Antibody variants against a Zn-ribbon-containing protein

The target is a Zn-ribbon-containing protein from Cytophagales: MSSSSYNNRRRNRTENTYTVGEALQDLLKTYHIKARFDEASLVASWERLMGAPIAKRTKKIYVRNKVLFVELSSAPLKHELNNSKSKVLEIISREYGSGLLDEVVFM

We start from this antibody Fv, numbering each chain sequentially: VH: QVELVQSGAEVKKPGESLKISCKGSGYTPFPYSIGWVRQAPGKGLEWMGEILMVDGETEYSPSFQGQVTISADKSISTAYLQWSSLKASDTAMYYCARIDTTKEVFDYWGQGTLVTVSS VL: DIALTQPASVSGSPGQSITISCTGTSSDPGLLDSLSWYQQHPGKAPKLMIYEVSKRASGVSNRFSGSKSGNTASLTISGLQAEDEADYYCSSYVGSRSITVFGGGTKLTVL

The predicted pose of the binder on its target:
Amino acid sequence: MSSSSYNNRRRNRTENTYTVGEALQDLLKTYHIKARFDEASLVASWERLMGAPIAKRTKKIYVRNKVLFVELSSAPLKHELNNSKSKVLEIISREYGSGLLDEVVFM
Amino acid sequence: QVELVQSGAEVKKPGESLKISCKGSGYTPFPYSIGWVRQAPGKGLEWMGEILMVDGETEYSPSFQGQVTISADKSISTAYLQWSSLKASDTAMYYCARIDTTKEVFDYWGQGTLVTVSS
Amino acid sequence: DIALTQPASVSGSPGQSITISCTGTSSDPGLLDSLSWYQQHPGKAPKLMIYEVSKRASGVSNRFSGSKSGNTASLTISGLQAEDEADYYCSSYVGSRSITVFGGGTKLTVL
């Protein structure tokens, strides 16, 4: 009887190694790490997402402050993609969710 | 509705030049290319190359590099396939097809242009 | 030297299931990831049936399915019907060389 109530106290208390505050901090760190991983994965998957013609014309690609920056070697493509940002964001969001990026900029 | 309409059949002699066309309608330029596919009589499909309509940049199959020219007039949504000097071995059906570059597929096809080159 | 190899012909009876294979000659690990299948009836343009190995194009019957294992992709047609008699081509984009390759084609005969 005593050992079962002792085990219940372990689950409900600040008992051992974890508090509610520590669990919240671990969750926040996990979400931060996931966001950084998803940003790196997006950059690595750029050709798969957008196709070879666009990837071939991509000089540099990176994420900063939830904005995807894409440097293109083709001025006509830059113009077209800047007029199609919502479609680009839709393609990305299908795999990474709508919360990863706020905007995309073609430069 | 997506549509690709190709120019009509051609009967030519060896050494003559030729330019055939593929006019697209019913879709926006991104994310599409136009590809050209050859089918010799009784034979399979061969990818010849493609053009990204938005900037006119091309890719060629090694088998066709230097033998044909792929070009486009973006203002009329038209792609072209061109020979400077036809050979009898160029006798084939030529299809254009829209390429969805995000899926790497030929999702809509023109009706084909039959080119006959005979001496 | 990258090629997709298909059998020249396959046959089946109405109601049966048949499978058409498409085998890559390259050991490129991503060769078949973009694998697509096209149906061509005599005198007609090809029609996209399957893309990205196993996804059906819009309007394509669920009797058509695609899969891959190792370096071979497969198109399976269940409940075979007379109108399935056609030529079938596999195709893949080879990113390392920026080229597209078609298989040699398979003639399906419905007996």

All structures and binding effects described here are computed predictions, not measurements.

1. We begin with heavy-chain D55L. Asp55, in CDR-H2, forms a salt bridge with the target's Arg57, hydrogen-bonds to its Ser74 and rests against its Pro76. In this variant, predicted binding is weaker than in the starting design. No reliable pose emerges, but leucine can supply neither polar interaction, which probably explains the loss.

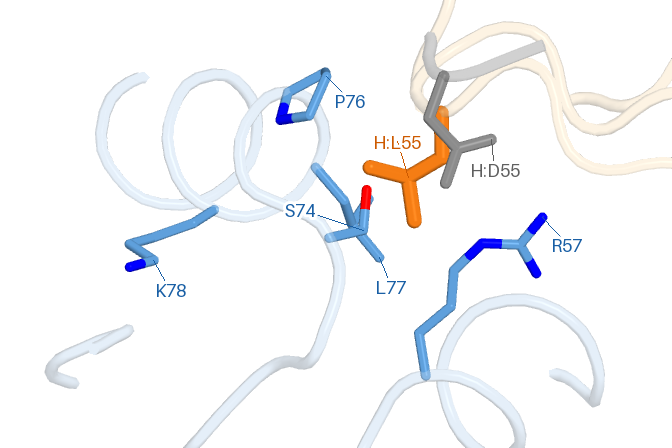
Heavy-chain D55L is overlaid on the earlier pose, with the old side chain gray, the new one orange, and target residues, including Arg57, Ser74 and Pro76, blue. In every panel, a dashed line is a polar contact in that particular model; the discussion ignores those that don't recur across predictions.

2. Next comes heavy-chain D55L+T101I. Asp55 has the same partners, while Thr101, in CDR-H3, hydrogen-bonds to the backbone of target Met50 and touches target Pro53. According to the prediction, this variant binds worse than the starting design. Its placement is uncertain, and since D55L is unfavorable alone, we cannot judge T101I here.

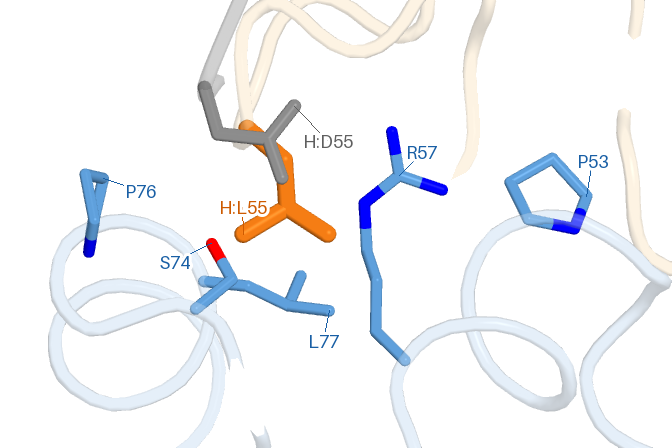
Heavy-chain D55L is overlaid on the earlier pose near target Pro53, Arg57 and Ser74.

3. Heavy-chain F30S changes a CDR-H1 residue that nestles against target Met50, Ile54, Leu81, Lys87, Val88 and Ile91, its backbone hydrogen-bonding to that lysine. The variant is a weaker predicted hit than the starting design. Its contacts cannot be assigned, but a small polar serine presumably leaves this largely hydrophobic patch uncovered.

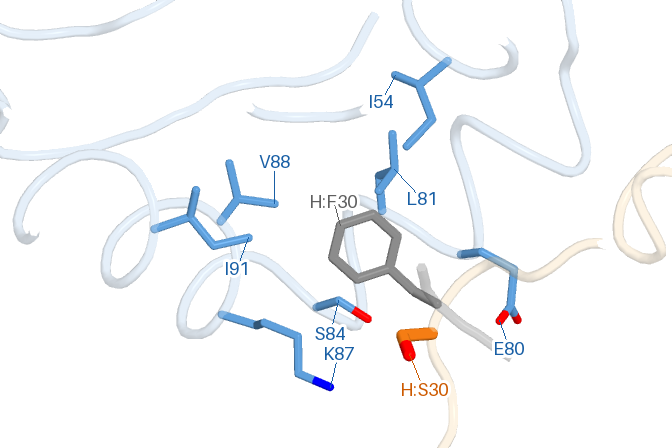
Heavy-chain F30S appears with target Ile54, Leu81, Lys87, Val88 and Ile91.

4. Now take heavy-chain T102R + light-chain G95S. Thr102, in CDR-H3, lies against target Met50, and Gly95, in CDR-L3, grazes target Glu47. The pair is expected to leave the antibody binding far more tightly, and we carry both forward. Arg102 keeps the Met50 contact, reaches target Ile91 and hydrogen-bonds to the backbone of target Leu49, while Ser95 still only grazes Glu47. Heavy-chain Pro31 also gains contact with target Glu80. Arginine's reach and polar tip offer a plausible explanation, although neither mutation is tested alone.

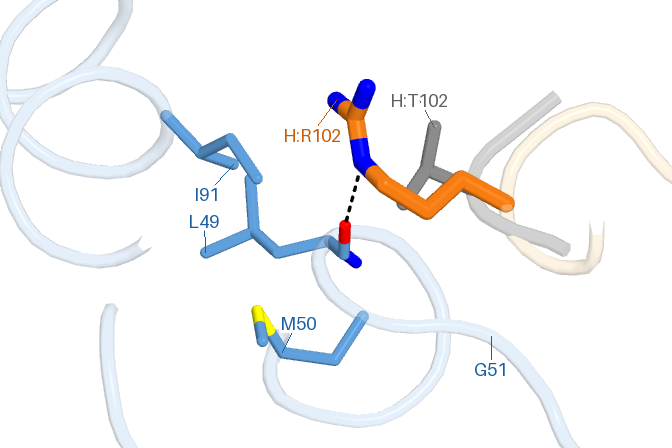
Heavy-chain T102R appears with target Leu49, Met50 and Ile91.

5. Heavy-chain T101L replaces a threonine that now touches just Pro53 on the target. Placed in the best design so far, it causes a large unfavorable shift in predicted binding. Leucine contacts target Pro53 and Ile54, while heavy-chain Phe30 trades target Ile54 for Ser84. Perhaps leucine, branching farther from the backbone than threonine, fits this spot poorly.

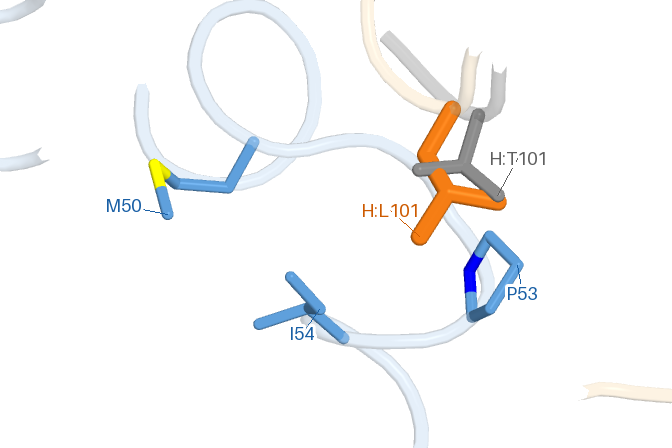
Heavy-chain T101L appears with target Met50, Pro53 and Ile54.

6. Heavy-chain V54A trims a CDR-H2 valine lying against target Pro76, Leu77 and Glu80. In the model, it looks neither better nor worse than the best design so far, so valine stays. Alanine retains the Leu77 and Glu80 contacts. Heavy-chain Phe30 loses target Met50 and heavy-chain Pro31 loses target Glu80, but heavy-chain Lys74 gains a salt bridge to that glutamate, possibly compensating.

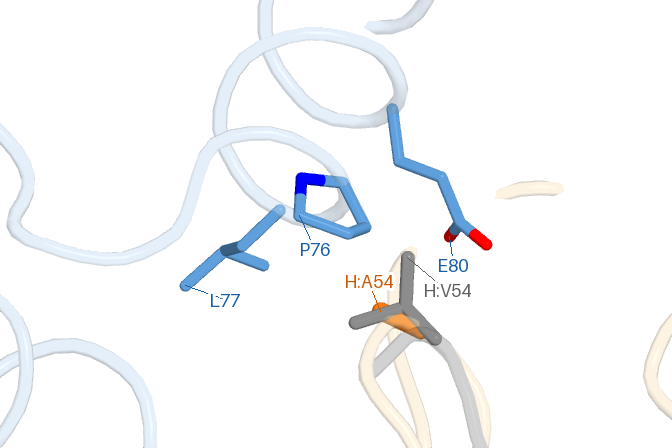
Heavy-chain V54A appears with target Pro76, Leu77 and Glu80.

7. We return to heavy-chain F30S, in a design where the ring touches target Met50, Ile54, Leu81, Lys87 and Ile91. Predicted binding is far weaker than in the best design so far. Again there is no dependable pose, and again lost hydrophobic packing is the likely cause.

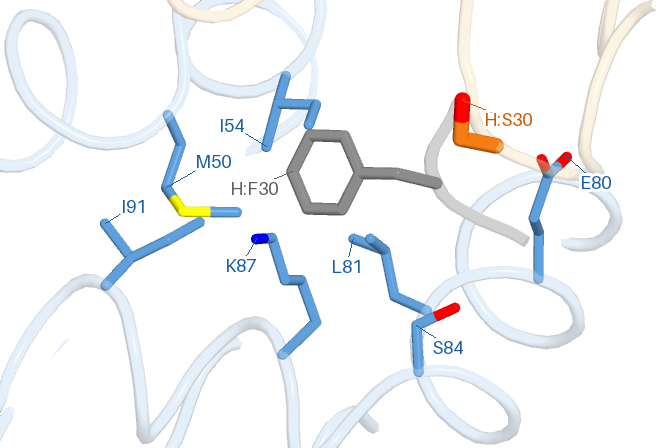
Heavy-chain F30S appears with target Met50, Ile54, Leu81, Lys87 and Ile91.

8. Heavy-chain F30L swaps that same ring, with those same partners, for leucine. By the prediction, this variant binds about as well as the best design so far, and phenylalanine stays. Leucine touches only target Lys87, and heavy-chain Arg102 comes near the like-charged target Arg94. These contacts do not explain the tolerance, though a sizeable nonpolar side chain may be enough here.

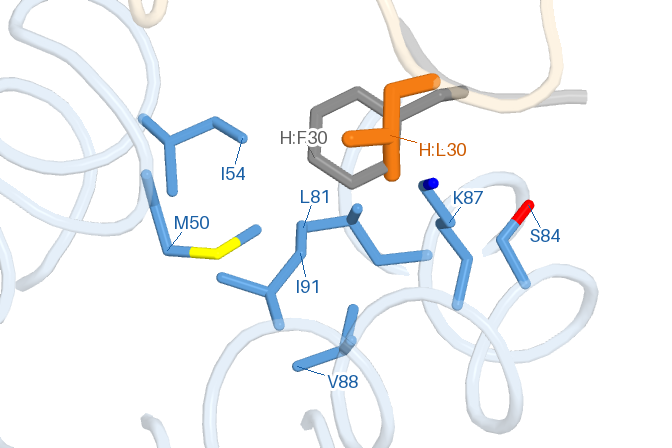
Heavy-chain F30L appears with target Met50, Leu81, Lys87 and Ile91.

9. Heavy-chain R102F replaces the arginine that bonds to the target's Leu49 backbone and lies along its Met50 and Ile91. The result is a much weaker predicted hit than the best design so far. Phenylalanine touches target Met50, Lys87 and Ile91 but cannot make the hydrogen bond. Heavy-chain Phe30 loses target Met50, Ile54 and Ile91 while gaining Ser84, and heavy-chain Glu104 approaches the like-charged target Glu47. The missing bond and competition between the rings may both contribute.

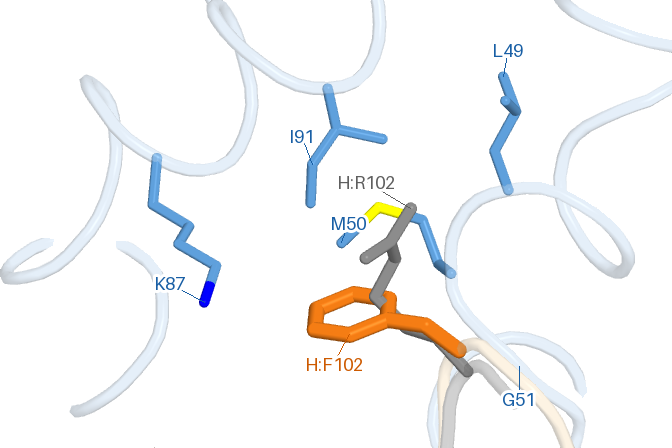
Heavy-chain R102F appears with target Leu49, Met50, Lys87 and Ile91.

10. Heavy-chain F30N+P31A changes both the ring on the hydrophobic patch and the neighboring proline, which touches target Leu77, Glu80 and Leu81. The pair is expected to leave the antibody binding far less tightly than the best design so far. No trustworthy pose results. Polar asparagine may suit the patch poorly and alanine may loosen the loop, but we cannot separate their effects.

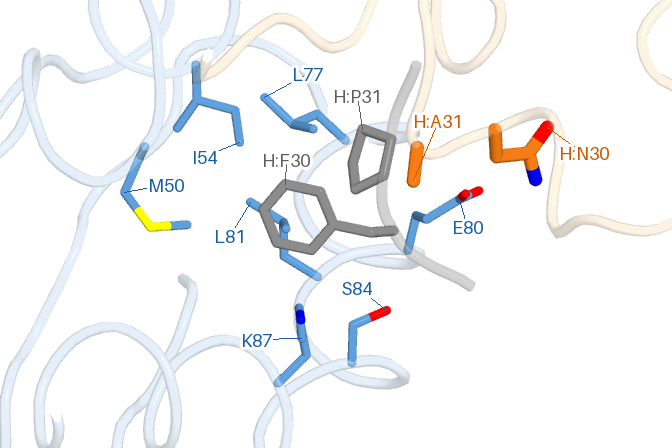
Heavy-chain F30N+P31A is overlaid on the earlier pose near target Met50, Leu77, Glu80 and Leu81.

11. Heavy-chain E57G removes a CDR-H2 side chain that only brushes target Arg57. Placed in the best design so far, it shifts predicted binding favorably, and we keep it. Glycine's contact is just as marginal, but heavy-chain Asp55 now packs against target Arg57. Extra room or backbone freedom may let that charged pair settle together.

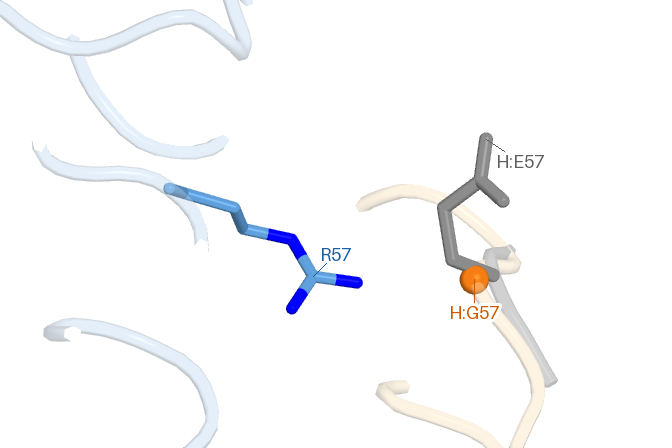
Heavy-chain E57G appears with target Arg57.

12. Consider heavy-chain F30L+E59W. Phe30 covers the hydrophobic patch, and Glu59, in CDR-H2, forms a salt bridge with target Lys56. In the model, this looks like a far worse binder than the best design so far. Leucine touches only target Lys87, tryptophan leans on target Pro53, and heavy-chain Glu104 loses its hydrogen bond to the target's Ala52 backbone. Because F30L alone is tolerated in an earlier design, suspicion falls on the lost salt bridge, though the mutations may interact.

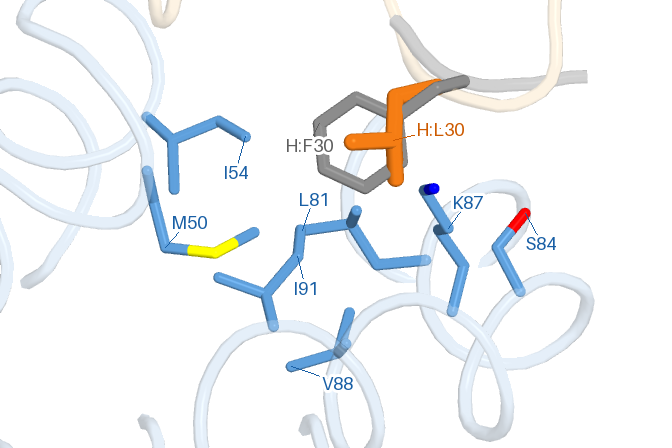
Heavy-chain F30L appears with target Met50, Ile54, Leu81 and Lys87.

13. Heavy-chain P31R replaces the proline resting on target Leu77, Glu80 and Leu81. Predicted binding is much weaker than in the best design so far. Arginine finds no stable partner, heavy-chain Phe30 trades target Lys87 for Glu80 and Ser84, and heavy-chain Glu104 loses its bond to target Ala52. Proline's compact, rigid ring probably provides both packing and loop shape.

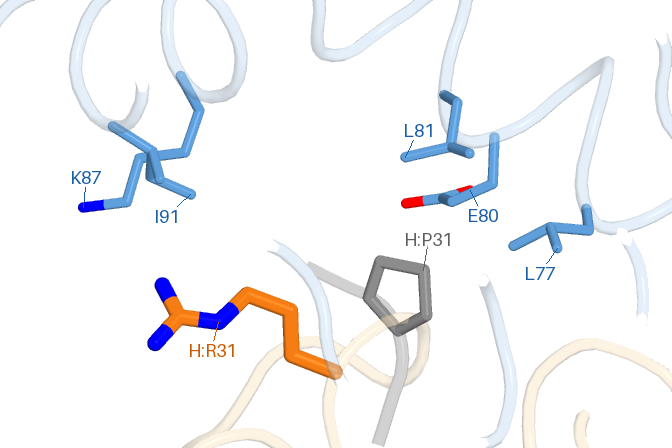
Heavy-chain P31R appears with target Leu77, Glu80 and Leu81.

14. Heavy-chain F30M+D55W changes the ring on the hydrophobic patch and the aspartate that engages target Arg57, Ser74 and Pro76. According to the prediction, this variant binds far worse than the best design so far. Its pose is unresolved. Losing aspartate's polar bonds is a plausible cause, as with D55L, but methionine's share is unknown.

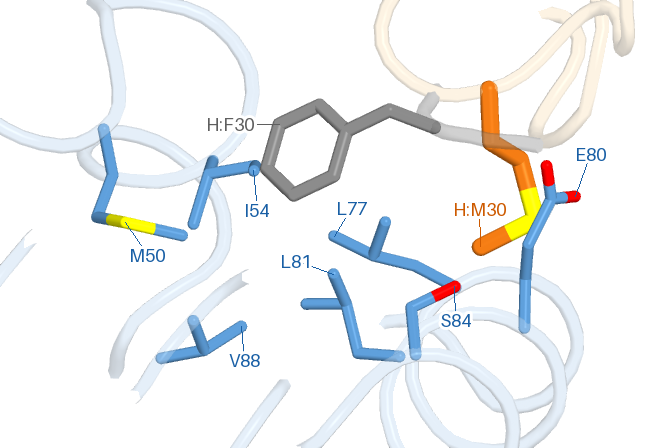
Heavy-chain F30M is overlaid on the earlier pose near target Met50, Ile54 and Leu81.

15. Heavy-chain T101I, now alone, replaces the threonine touching target Pro53. It gives a stronger predicted hit than the best design so far, and we keep it. Isoleucine contacts target Pro53 and Ile54, although heavy-chain Phe30 loses target Leu81 and heavy-chain Glu104 loses its bond to target Ala52. Leucine at heavy-chain 101 reaches the same partners, so those contacts cannot explain the difference. Isoleucine may fit because it adds nonpolar surface while branching next to the backbone, as threonine does.

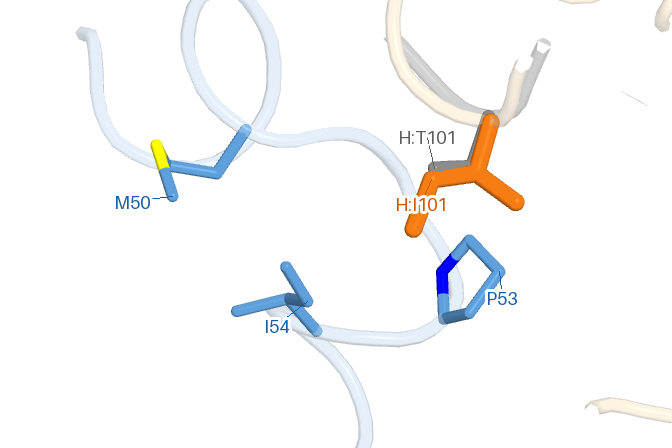
Heavy-chain T101I appears with target Met50, Pro53 and Ile54.

The best design overall carries heavy-chain E57G+T101I+T102R and light-chain G95S. Its interface is modelled with confidence, and it is predicted to bind far better than the starting design: VH: QVELVQSGAEVKKPGESLKISCKGSGYTPFPYSIGWVRQAPGKGLEWMGEILMVDGGTEYSPSFQGQVTISADKSISTAYLQWSSLKASDTAMYYCARIDIRKEVFDYWGQGTLVTVSS VL: DIALTQPASVSGSPGQSITISCTGTSSDPGLLDSLSWYQQHPGKAPKLMIYEVSKRASGVSNRFSGSKSGNTASLTISGLQAEDEADYYCSSYVSSRSITVFGGGTKLTVL

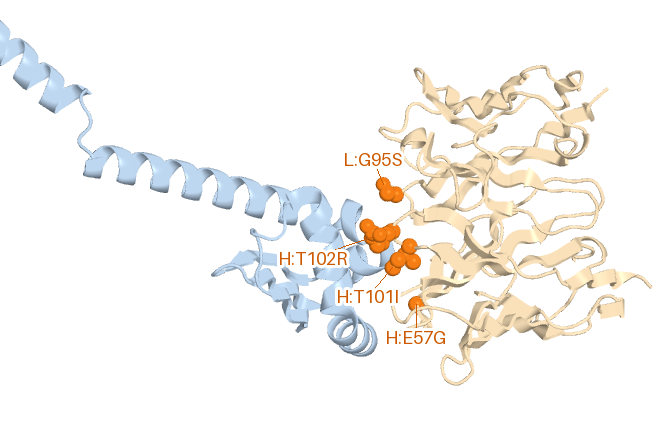
The final complex has the target in pale blue and the antibody in pale orange, with side chains that differ from the start as orange spheres.

So what does this target want from a binder? The predictions favor nonpolar packing on its helices, mostly from the heavy chain. Heavy-chain position 30 prefers a sizeable hydrophobic residue, with phenylalanine facing target Met50, Lys87 and Ile91 and leucine tolerated as a single mutation. Heavy-chain Pro31 suits target Leu77, Glu80 and Leu81, and heavy-chain Ile101 suits target Pro53 and Ile54.

Around that packing, the predictions favor specific polar partners: heavy-chain Asp55 for target Arg57 and Ser74, heavy-chain Arg102 for the target's Leu49 backbone, and probably heavy-chain Glu59 for target Lys56. Elsewhere in the heavy chain, glycine is preferred to glutamate at 57, and 54 accepts valine or alanine. The heavy-chain choices to avoid are small polar residues at 30, arginine at 31, leucine at 101, and hydrophobic replacements that give up the polar bonds at 55 or 102.